# Mutating a nanobody against a PIN domain-containing protein

The target was a PIN domain-containing protein from Pseudomonadota: MRVDPSVLLVYERVVVDTNVLLSAALSPNGTPATLLDSLLQVGKLVFSAATFAELEGRIWLPKFDRYLPMDRRRRLLHELNACSIWVDVPPTIAARQFSRDVNDDVFIHTAITAGVSRLVTGDDDLLCLHPLDGLHILSPRQALEELTR

The starting binder was this nanobody, numbered sequentially along its chain: QVQLQESGGGLVQAGGSLRLSCAASERIFSRYPMGWFRQGPGKEREFAAAIGWIFGSTYYADSVKGRFTISRDNDKNTVYLQMNSLKPDDTAVYYCAALGGNYAVSPNDENEYIYWGQGTQVTVSS

Computed backbone of the complex, before any changes:
Amino acid sequence: MRVDPSVLLVYERVVVDTNVLLSAALSPNGTPATLLDSLLQVGKLVFSAATFAELEGRIWLPKFDRYLPMDRRRRLLHELNACSIWVDVPPTIAARQFSRDVNDDVFIHTAITAGVSRLVTGDDDLLCLHPLDGLHILSPRQALEELTR
Amino acid sequence: QVQLQESGGGLVQAGGSLRLSCAASERIFSRYPMGWFRQGPGKEREFAAAIGWIFGSTYYADSVKGRFTISRDNDKNTVYLQMNSLKPDDTAVYYCAALGGNYAVSPNDENEYIYWGQGTQVTVSS
Repeated sequence: MRVDPSVLLVYERVVVDTNVLLSAALSPNGTPATLLDSLLQVGKLVFSAATFAELEGRIWLPKFDRYLPMDRRRRLLHELNACSIWVDVPPTIAARQFSRDVNDDVFIHTAITAGVSRLVTGDDDLLCLHPLDGLHILSPRQALEELTR
Repeated sequence: QVQLQESGGGLVQAGGSLRLSCAASERIFSRYPMGWFRQGPGKEREFAAAIGWIFGSTYYADSVKGRFTISRDNDKNTVYLQMNSLKPDDTAVYYCAALGGNYAVSPNDENEYIYWGQGTQVTVSS
């Protein structure tokens, strides 16, 4: 069975929130890891400076020392930096408020700036905004179901 | 111009362990999920295990789950298959392959694999 051609277009570029990326790194047997290994095969992740800085800030927290070796964390950051698309979020977009948690708005800012149609998150504060104009905001399970259809 | 090269096969006693290696070119390793297939005497080739590109998600055939572990070393462009608690039925030629098809959909479908190694023999004696 092959990927539906229409799915290839919508996942050519995708924004994925920090918690989904961390969950994938921590649990290779979970839905986030399977999803991300498939997304990176069919398309590219999109980062802004703000979203990548959040990943960097979170992945080096000491609570991960028992689960993620330092070399693993360095390699993951290096690989995601090298294989992803980057956008510069304009100040006018960065100033817009969308969710109840302003720290989560950076993912929406990045998605709007890049013109992507999919944002993958497990955060209810973001999921509740679906659909946001042309942006579909999906859980990891919903995104995986869409890729495998 | 060998793109995938298996090594580590050999003769091992039942109950023993063996680790297979598959060295891949950087172009293949950095782009494709990788899998192991095996073909026993008089049998069709069957899926054993697959591993994803960056996050290391895995799939296993039921016949090897819990006994075999697939892993990858991105510094060495190498995929490993650690085989524990080996049985005579595990005797086979083991092939490393790169998946061209969708990882979430068809990790076990050999027809979706586009690069193949030459195979390495594993023989498990009683």

All structures and binding outcomes here were computed predictions, not measurements.

Candidate 1. In this model, Phe55→Tyr appeared to leave the binder far worse at binding the target. Phe55, in the binder's CDR2 loop, had nestled among the target's Ala24, Ala25, Ala33, Leu36, Leu40, Leu76 and Leu80. With tyrosine there, the binder could not be placed reliably. The added hydroxyl probably lacked room or a hydrogen-bonding partner in this greasy pocket. The starting design remained the parent, the best design so far.

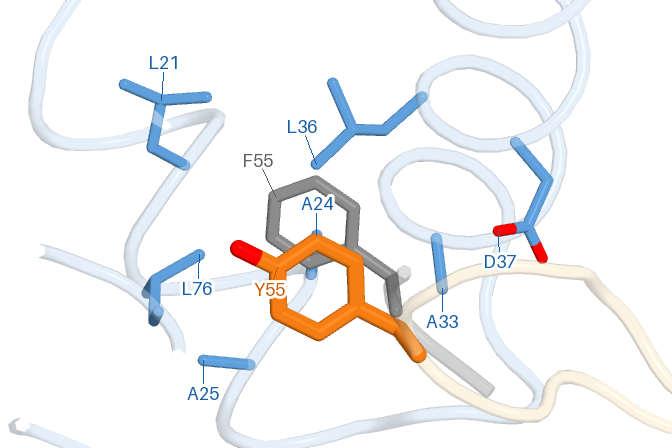
Phe55→Tyr, with the old side chain in gray, the new one in orange and target residues, including Ala24, Leu36 and Leu76, in blue. Throughout, dashed lines are the polar contacts of just the one model drawn; the text goes by what most predictions agree on, which may be fewer bonds.

Candidate 2. As for Tyr103→Asn/Glu112→Thr, the binder was predicted to end up binding about as well as before. In CDR3, Tyr103 had rested against target Asp37 and made a backbone hydrogen bond to target Gln41, whereas Asn103 lay against target Leu8. Glu112 had only grazed the target's Met1 and Arg2, and threonine found no lasting partner. Neither mutation was kept.

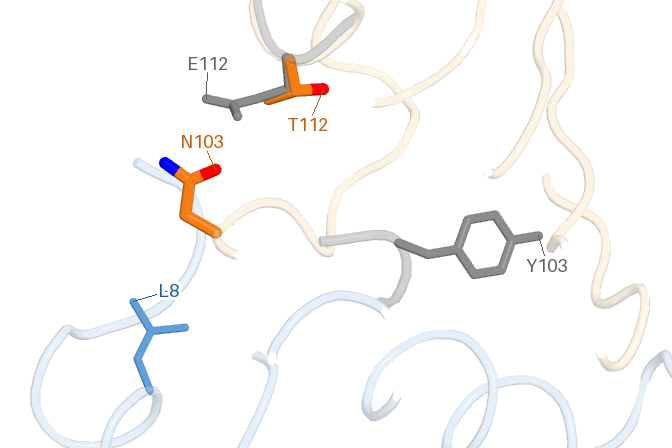
Tyr103→Asn/Glu112→Thr with target Leu8, the old binder overlaid on the new pose.

Candidate 3. Here Trp53→Arg/Pro107→Arg raised predicted binding greatly. In CDR2, Trp53 had leaned on target Leu40, while Arg53 formed a salt bridge with target Glu79. In CDR3, Arg107 brushed the target's Thr34, Asp37 and Ser38, where proline had made no consistent contact. Positive charge plausibly suited this acidic patch, although the gain could not be assigned to either arginine alone. This candidate became the parent.

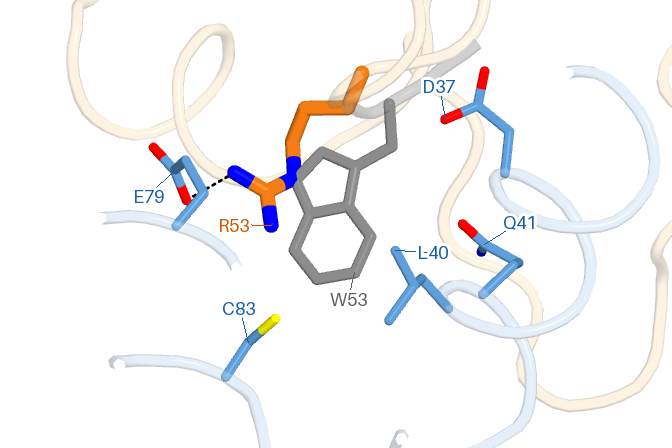
Trp53→Arg beside target Asp37, Leu40, Gln41 and Glu79.

Candidate 4. The binder bearing Ser57→Leu/Tyr103→Trp was predicted to engage the target far less tightly than the parent did. Ser57 in CDR2 had touched target Ala33 and hydrogen-bonded to target Asp37 through both backbone and side chain, while Tyr103 in this parent lay against target Leu8. No dependable pose emerged for the mutant. Replacing serine's hydroxyl with a bulky hydrocarbon was a plausible cause, but the pair did not isolate it. The parent stayed.

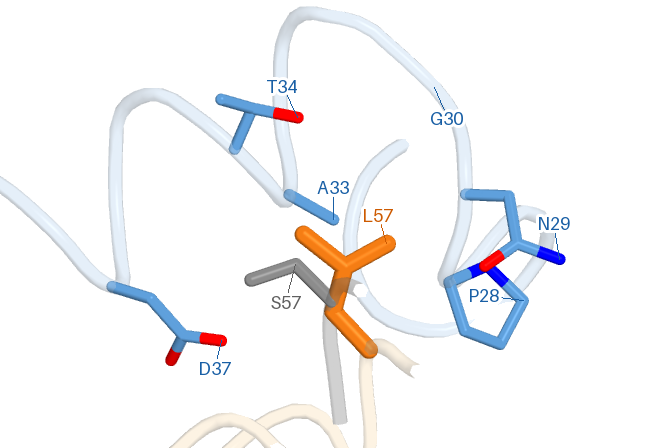
Ser57→Leu among target Pro28, Asn29, Ala33 and Asp37.

Candidate 5. The binder bearing Ser57→His was expected to stick to the target far worse than the parent. Histidine reached the target's Pro28, Asn29 and Thr34, hydrogen-bonding to Thr34 and the Pro28 backbone. However, serine's bonds to target Asp37 vanished, as did those from the backbones of binder Ile54 and Phe55. The larger ring seemed to pry the loop off the aspartate, and the mutation was dropped.

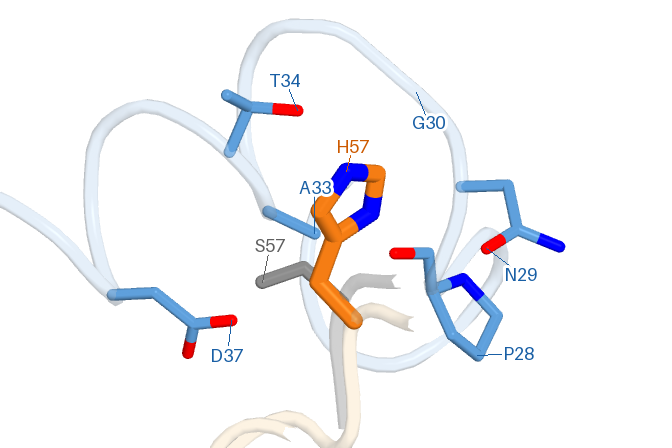
Ser57→His among target Pro28, Asn29, Thr34 and Asp37.

Candidate 6. In this model, Gly56→Asn/Val105→Ala appeared to leave the binder better at binding the target. Asn56 in CDR2 kept glycine's backbone hydrogen bond to target Asp37. In CDR3, Val105 had touched target Val3 and Leu147, while the smaller alanine met target Thr148. Binder Ile54 gained contact with target Glu79, and binder Asn102 with target Val3 and Val42, though some packing elsewhere was lost. The loops may have settled more comfortably, and both mutations were carried forward.

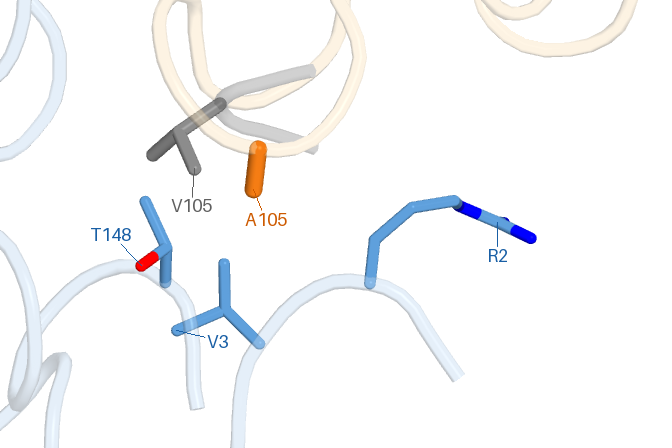
Val105→Ala near target Arg2, Val3 and Thr148, the old binder overlaid on the new pose.

Candidate 7. As for Ile54→Leu/Phe55→Thr, the binder ended up with far worse predicted binding. Ile54 had lain against target Leu40 and Glu79, next to Phe55 in its pocket, and both backbones had bonded to target Asp37. The mutant had no trustworthy placement. Small, polar threonine probably could not fill the pocket, though the reshaped side chain at 54 may also have mattered. Both were discarded.

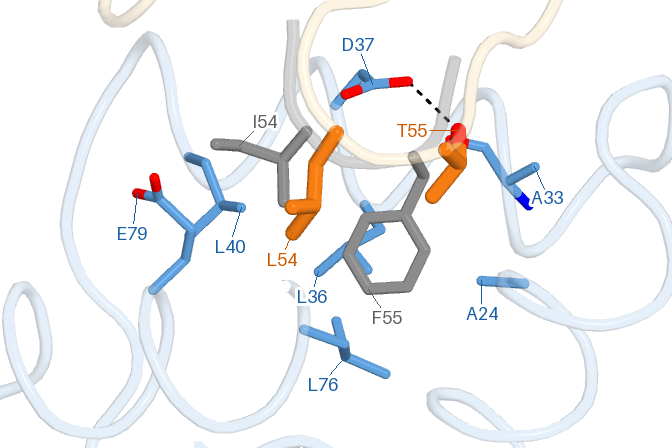
Ile54→Leu/Phe55→Thr with target Leu36, Asp37, Leu40, Leu76 and Glu79.

Candidate 8. Here Phe55→Arg/Ser57→Gly lowered predicted binding sharply. The pair removed both the ring that filled the target's pocket and the hydroxyl that bonded to target Asp37, and the binder's position became uncertain. Burying a charge among alanines and leucines is generally costly, and glycine can loosen a loop, so either change could have been responsible. The parent was unchanged.

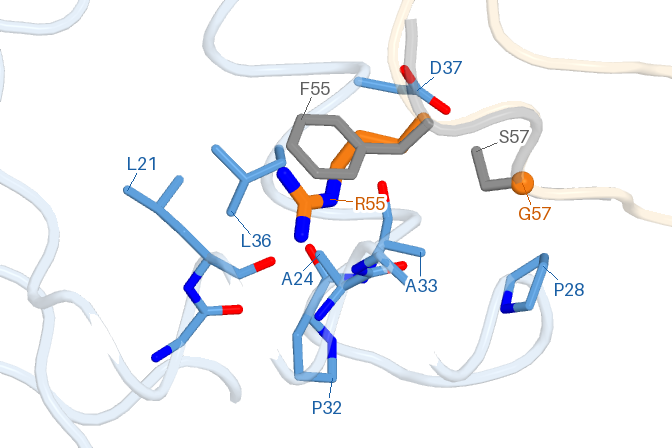
Phe55→Arg/Ser57→Gly overlaid on the earlier design's pose, with target Ala24, Ala33, Leu36 and Asp37.

Candidate 9. The binder bearing Asn56→Arg/Ser106→Arg was predicted to engage the target about as tightly as the parent did. Arg56 preserved the backbone bond to target Asp37 but brought its positive charge near target Arg72. In CDR3, Arg106 reached target Met1, where serine had lacked a regular partner. Binder Glu112 lost a salt bridge to target Arg2, and binder Asn102 left target Val42. Gains and losses may have cancelled, and neither mutation was kept.

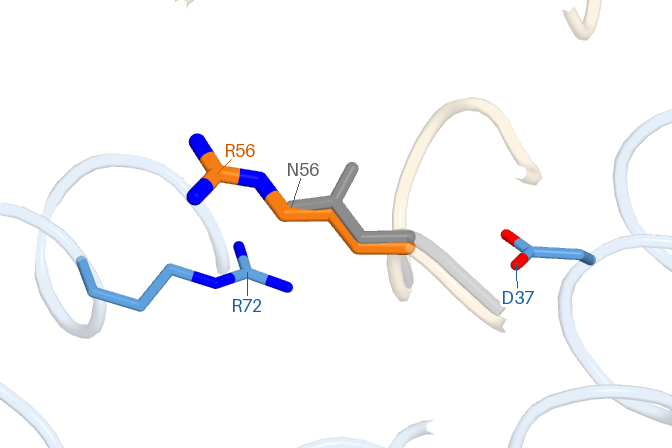
Asn56→Arg with target Asp37 and Arg72.

Candidate 10. The binder bearing Pro33→Arg/Ser57→His was expected to stick to the target far worse than the parent. Pro33 in CDR1 had touched target Gln41; arginine made a backbone hydrogen bond there and a salt bridge to target Asp37. His57 again turned to target Pro28, Asn29 and Thr34, and binder residues 54, 55 and 57 again lost their bonds to the aspartate. The new salt bridge apparently could not replace that network, so the parent stayed.

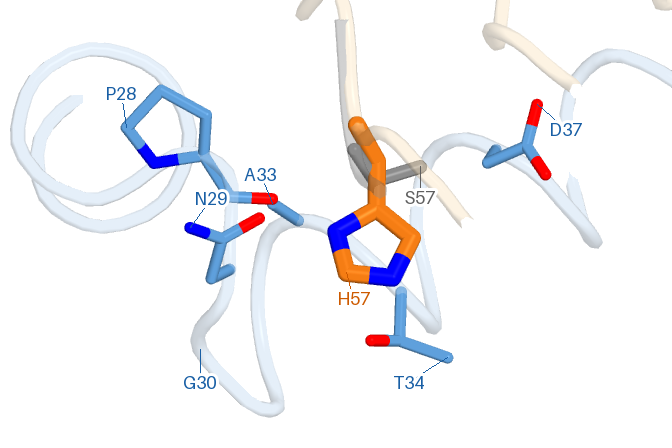
Ser57→His beside target Pro28, Asn29, Ala33, Thr34 and Asp37.

Candidate 11. In this model, Leu99→Ile/Asn102→His appeared to leave the binder no better or worse at binding the target. In CDR3, residue 99 only skimmed target Gln41 with either side chain. His102 kept asparagine's contact with target Val3 but not Val42, and binder Thr58 lost a hydrogen bond to target Asn29. These contacts seemed to carry little weight. The pair was not adopted.

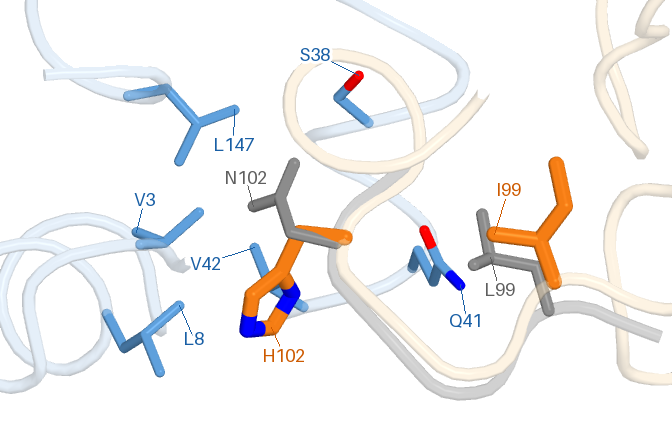
Leu99→Ile/Asn102→His with target Val3, Gln41 and Val42.

Candidate 12. As for Tyr103→Trp, the binder ended up with better predicted binding. Tyrosine had covered target Asp37 and Ser38; tryptophan covered target Thr34 and Asp37 and kept the backbone bond to target Gln41. Its broader ring probably fitted this helix face better, even though binder residues 33, 102 and 105 shed some packing. This also pointed to Leu57 as the trouble in candidate 4, albeit on a different parent. Trp103 was carried forward.

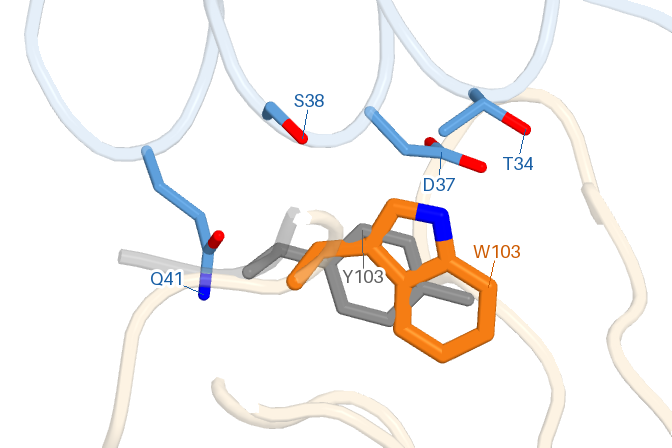
Tyr103→Trp against target Thr34, Asp37, Ser38 and Gln41.

Candidate 13. Here Phe55→Leu/Ser106→Thr lowered predicted binding steeply. Leu55 held the backbone bond to target Asp37 and touched target Ala24, Ala33 and Leu36, but lost phenylalanine's reach to Ala25, Leu40, Leu76 and Leu80. Thr106 met target Arg2, where serine had grazed target Met1. An underfilled pocket was the likelier cause, suggesting that hydrophobicity alone was insufficient at 55. Both mutations were dropped.

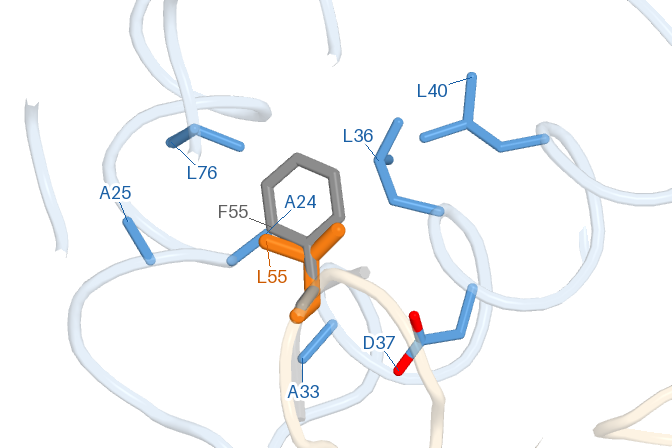
Phe55→Leu among target Ala24, Ala33, Leu36, Leu40 and Leu76.

Candidate 14. The binder bearing Asn56→Gly/Trp103→Phe was predicted to engage the target less tightly than the parent did. Both positions kept their backbone hydrogen bonds. Phe103 lay over target Asp37 and Ser38, as tyrosine had, giving up target Thr34, and binder Arg107 lost a hydrogen bond to that same threonine. This fitted a preference for the larger ring, although restoring flexible glycine may have contributed. The parent was retained.

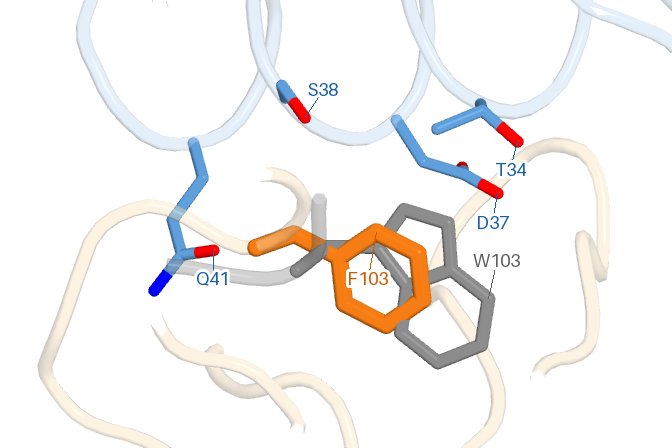
Trp103→Phe against target Thr34, Asp37, Ser38 and Gln41.

Candidate 15. The binder bearing Gly101→His/Arg107→Tyr was expected to stick to the target far worse than the parent. In CDR3, Gly101 had bonded through its backbone to target Gln41, which histidine scarcely reached. Tyr107 exchanged arginine's hydrogen bond to target Thr34 for a faint contact with target Ser38. Binder Trp103 also lost its packing on target Thr34 and Asp37, suggesting a wider disturbance of the loop. Neither mutation was kept.

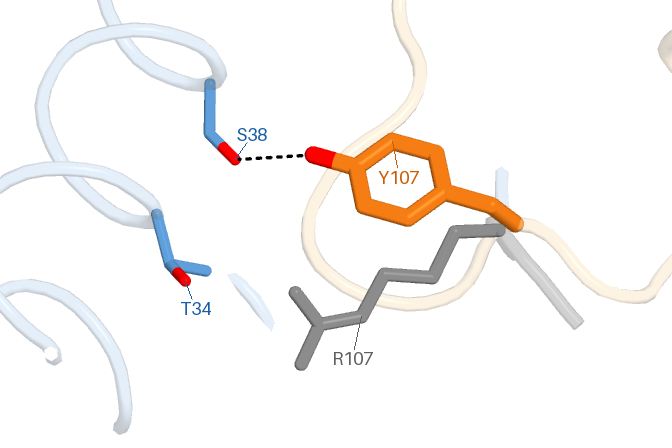
Arg107→Tyr near target Thr34 and Ser38.

Candidate 16. In this model, Ala105→Pro appeared to leave the binder far worse at binding the target. Alanine in this parent had touched target Met1, while proline met target Val3 and Thr148, and binder Trp103 gained contact with target Ser38. These contacts did not explain the drop; proline's rigid backbone may have strained CDR3. The mutation was discarded.

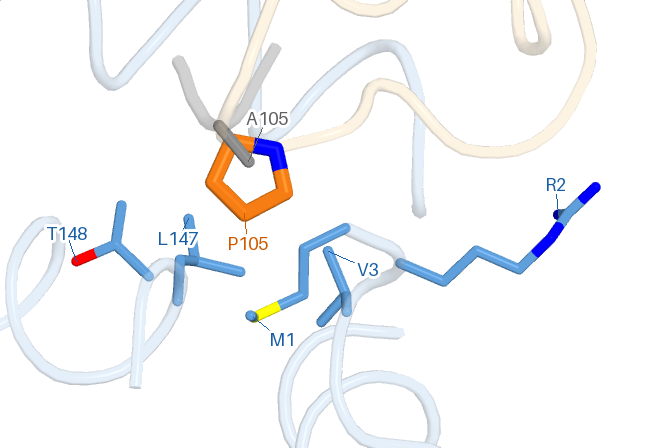
Ala105→Pro near target Met1, Val3 and Thr148.

Candidate 12 was the best design overall. It carried Trp53→Arg/Gly56→Asn/Tyr103→Trp/Val105→Ala/Pro107→Arg, had a confidently modelled interface, and was predicted to bind far better than the starting nanobody.

Its sequence was: QVQLQESGGGLVQAGGSLRLSCAASERIFSRYPMGWFRQGPGKEREFAAAIGRIFNSTYYADSVKGRFTISRDNDKNTVYLQMNSLKPDDTAVYYCAALGGNWAASRNDENEYIYWGQGTQVTVSS

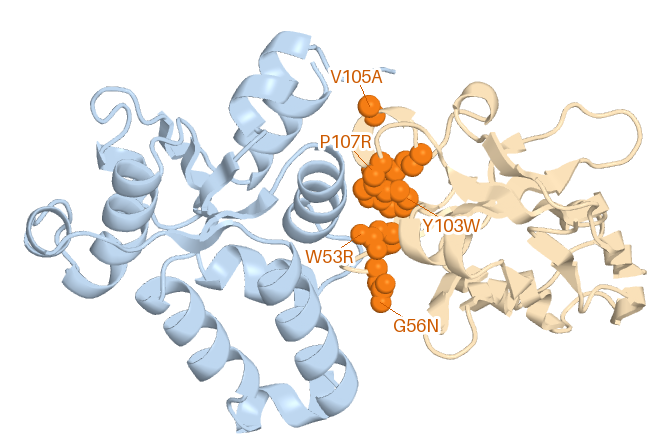
The final complex, with the target in pale blue, the binder in pale orange and side chains that differ from the start as orange spheres.

Against this target, the predictions favored a CDR2 that placed Phe55 in the hydrophobic pocket and held target Asp37 with the backbone of residues 54 to 57 and the small hydroxyl side chain of Ser57. In CDR3, they favored a broad tryptophan ring at 103 over target Thr34 and Asp37, supported by backbone bonds from Gly101 and Trp103 to target Gln41 and from Ala104 to target Ser38. The binder's Arg53 and Arg107 helped as a pair, although the Arg53 salt bridge was not among the final contacts. Asn56 and Ala105 likewise helped together.

The predictions argued most consistently against replacing the binder's Phe55 or Ser57: every candidate that did so fared far worse, even when it gained other contacts. They also disfavored proline at 105 and the combination of His101 with Tyr107. The designs that advanced all kept the pocket filled and the hydrogen bonds around target Asp37 intact.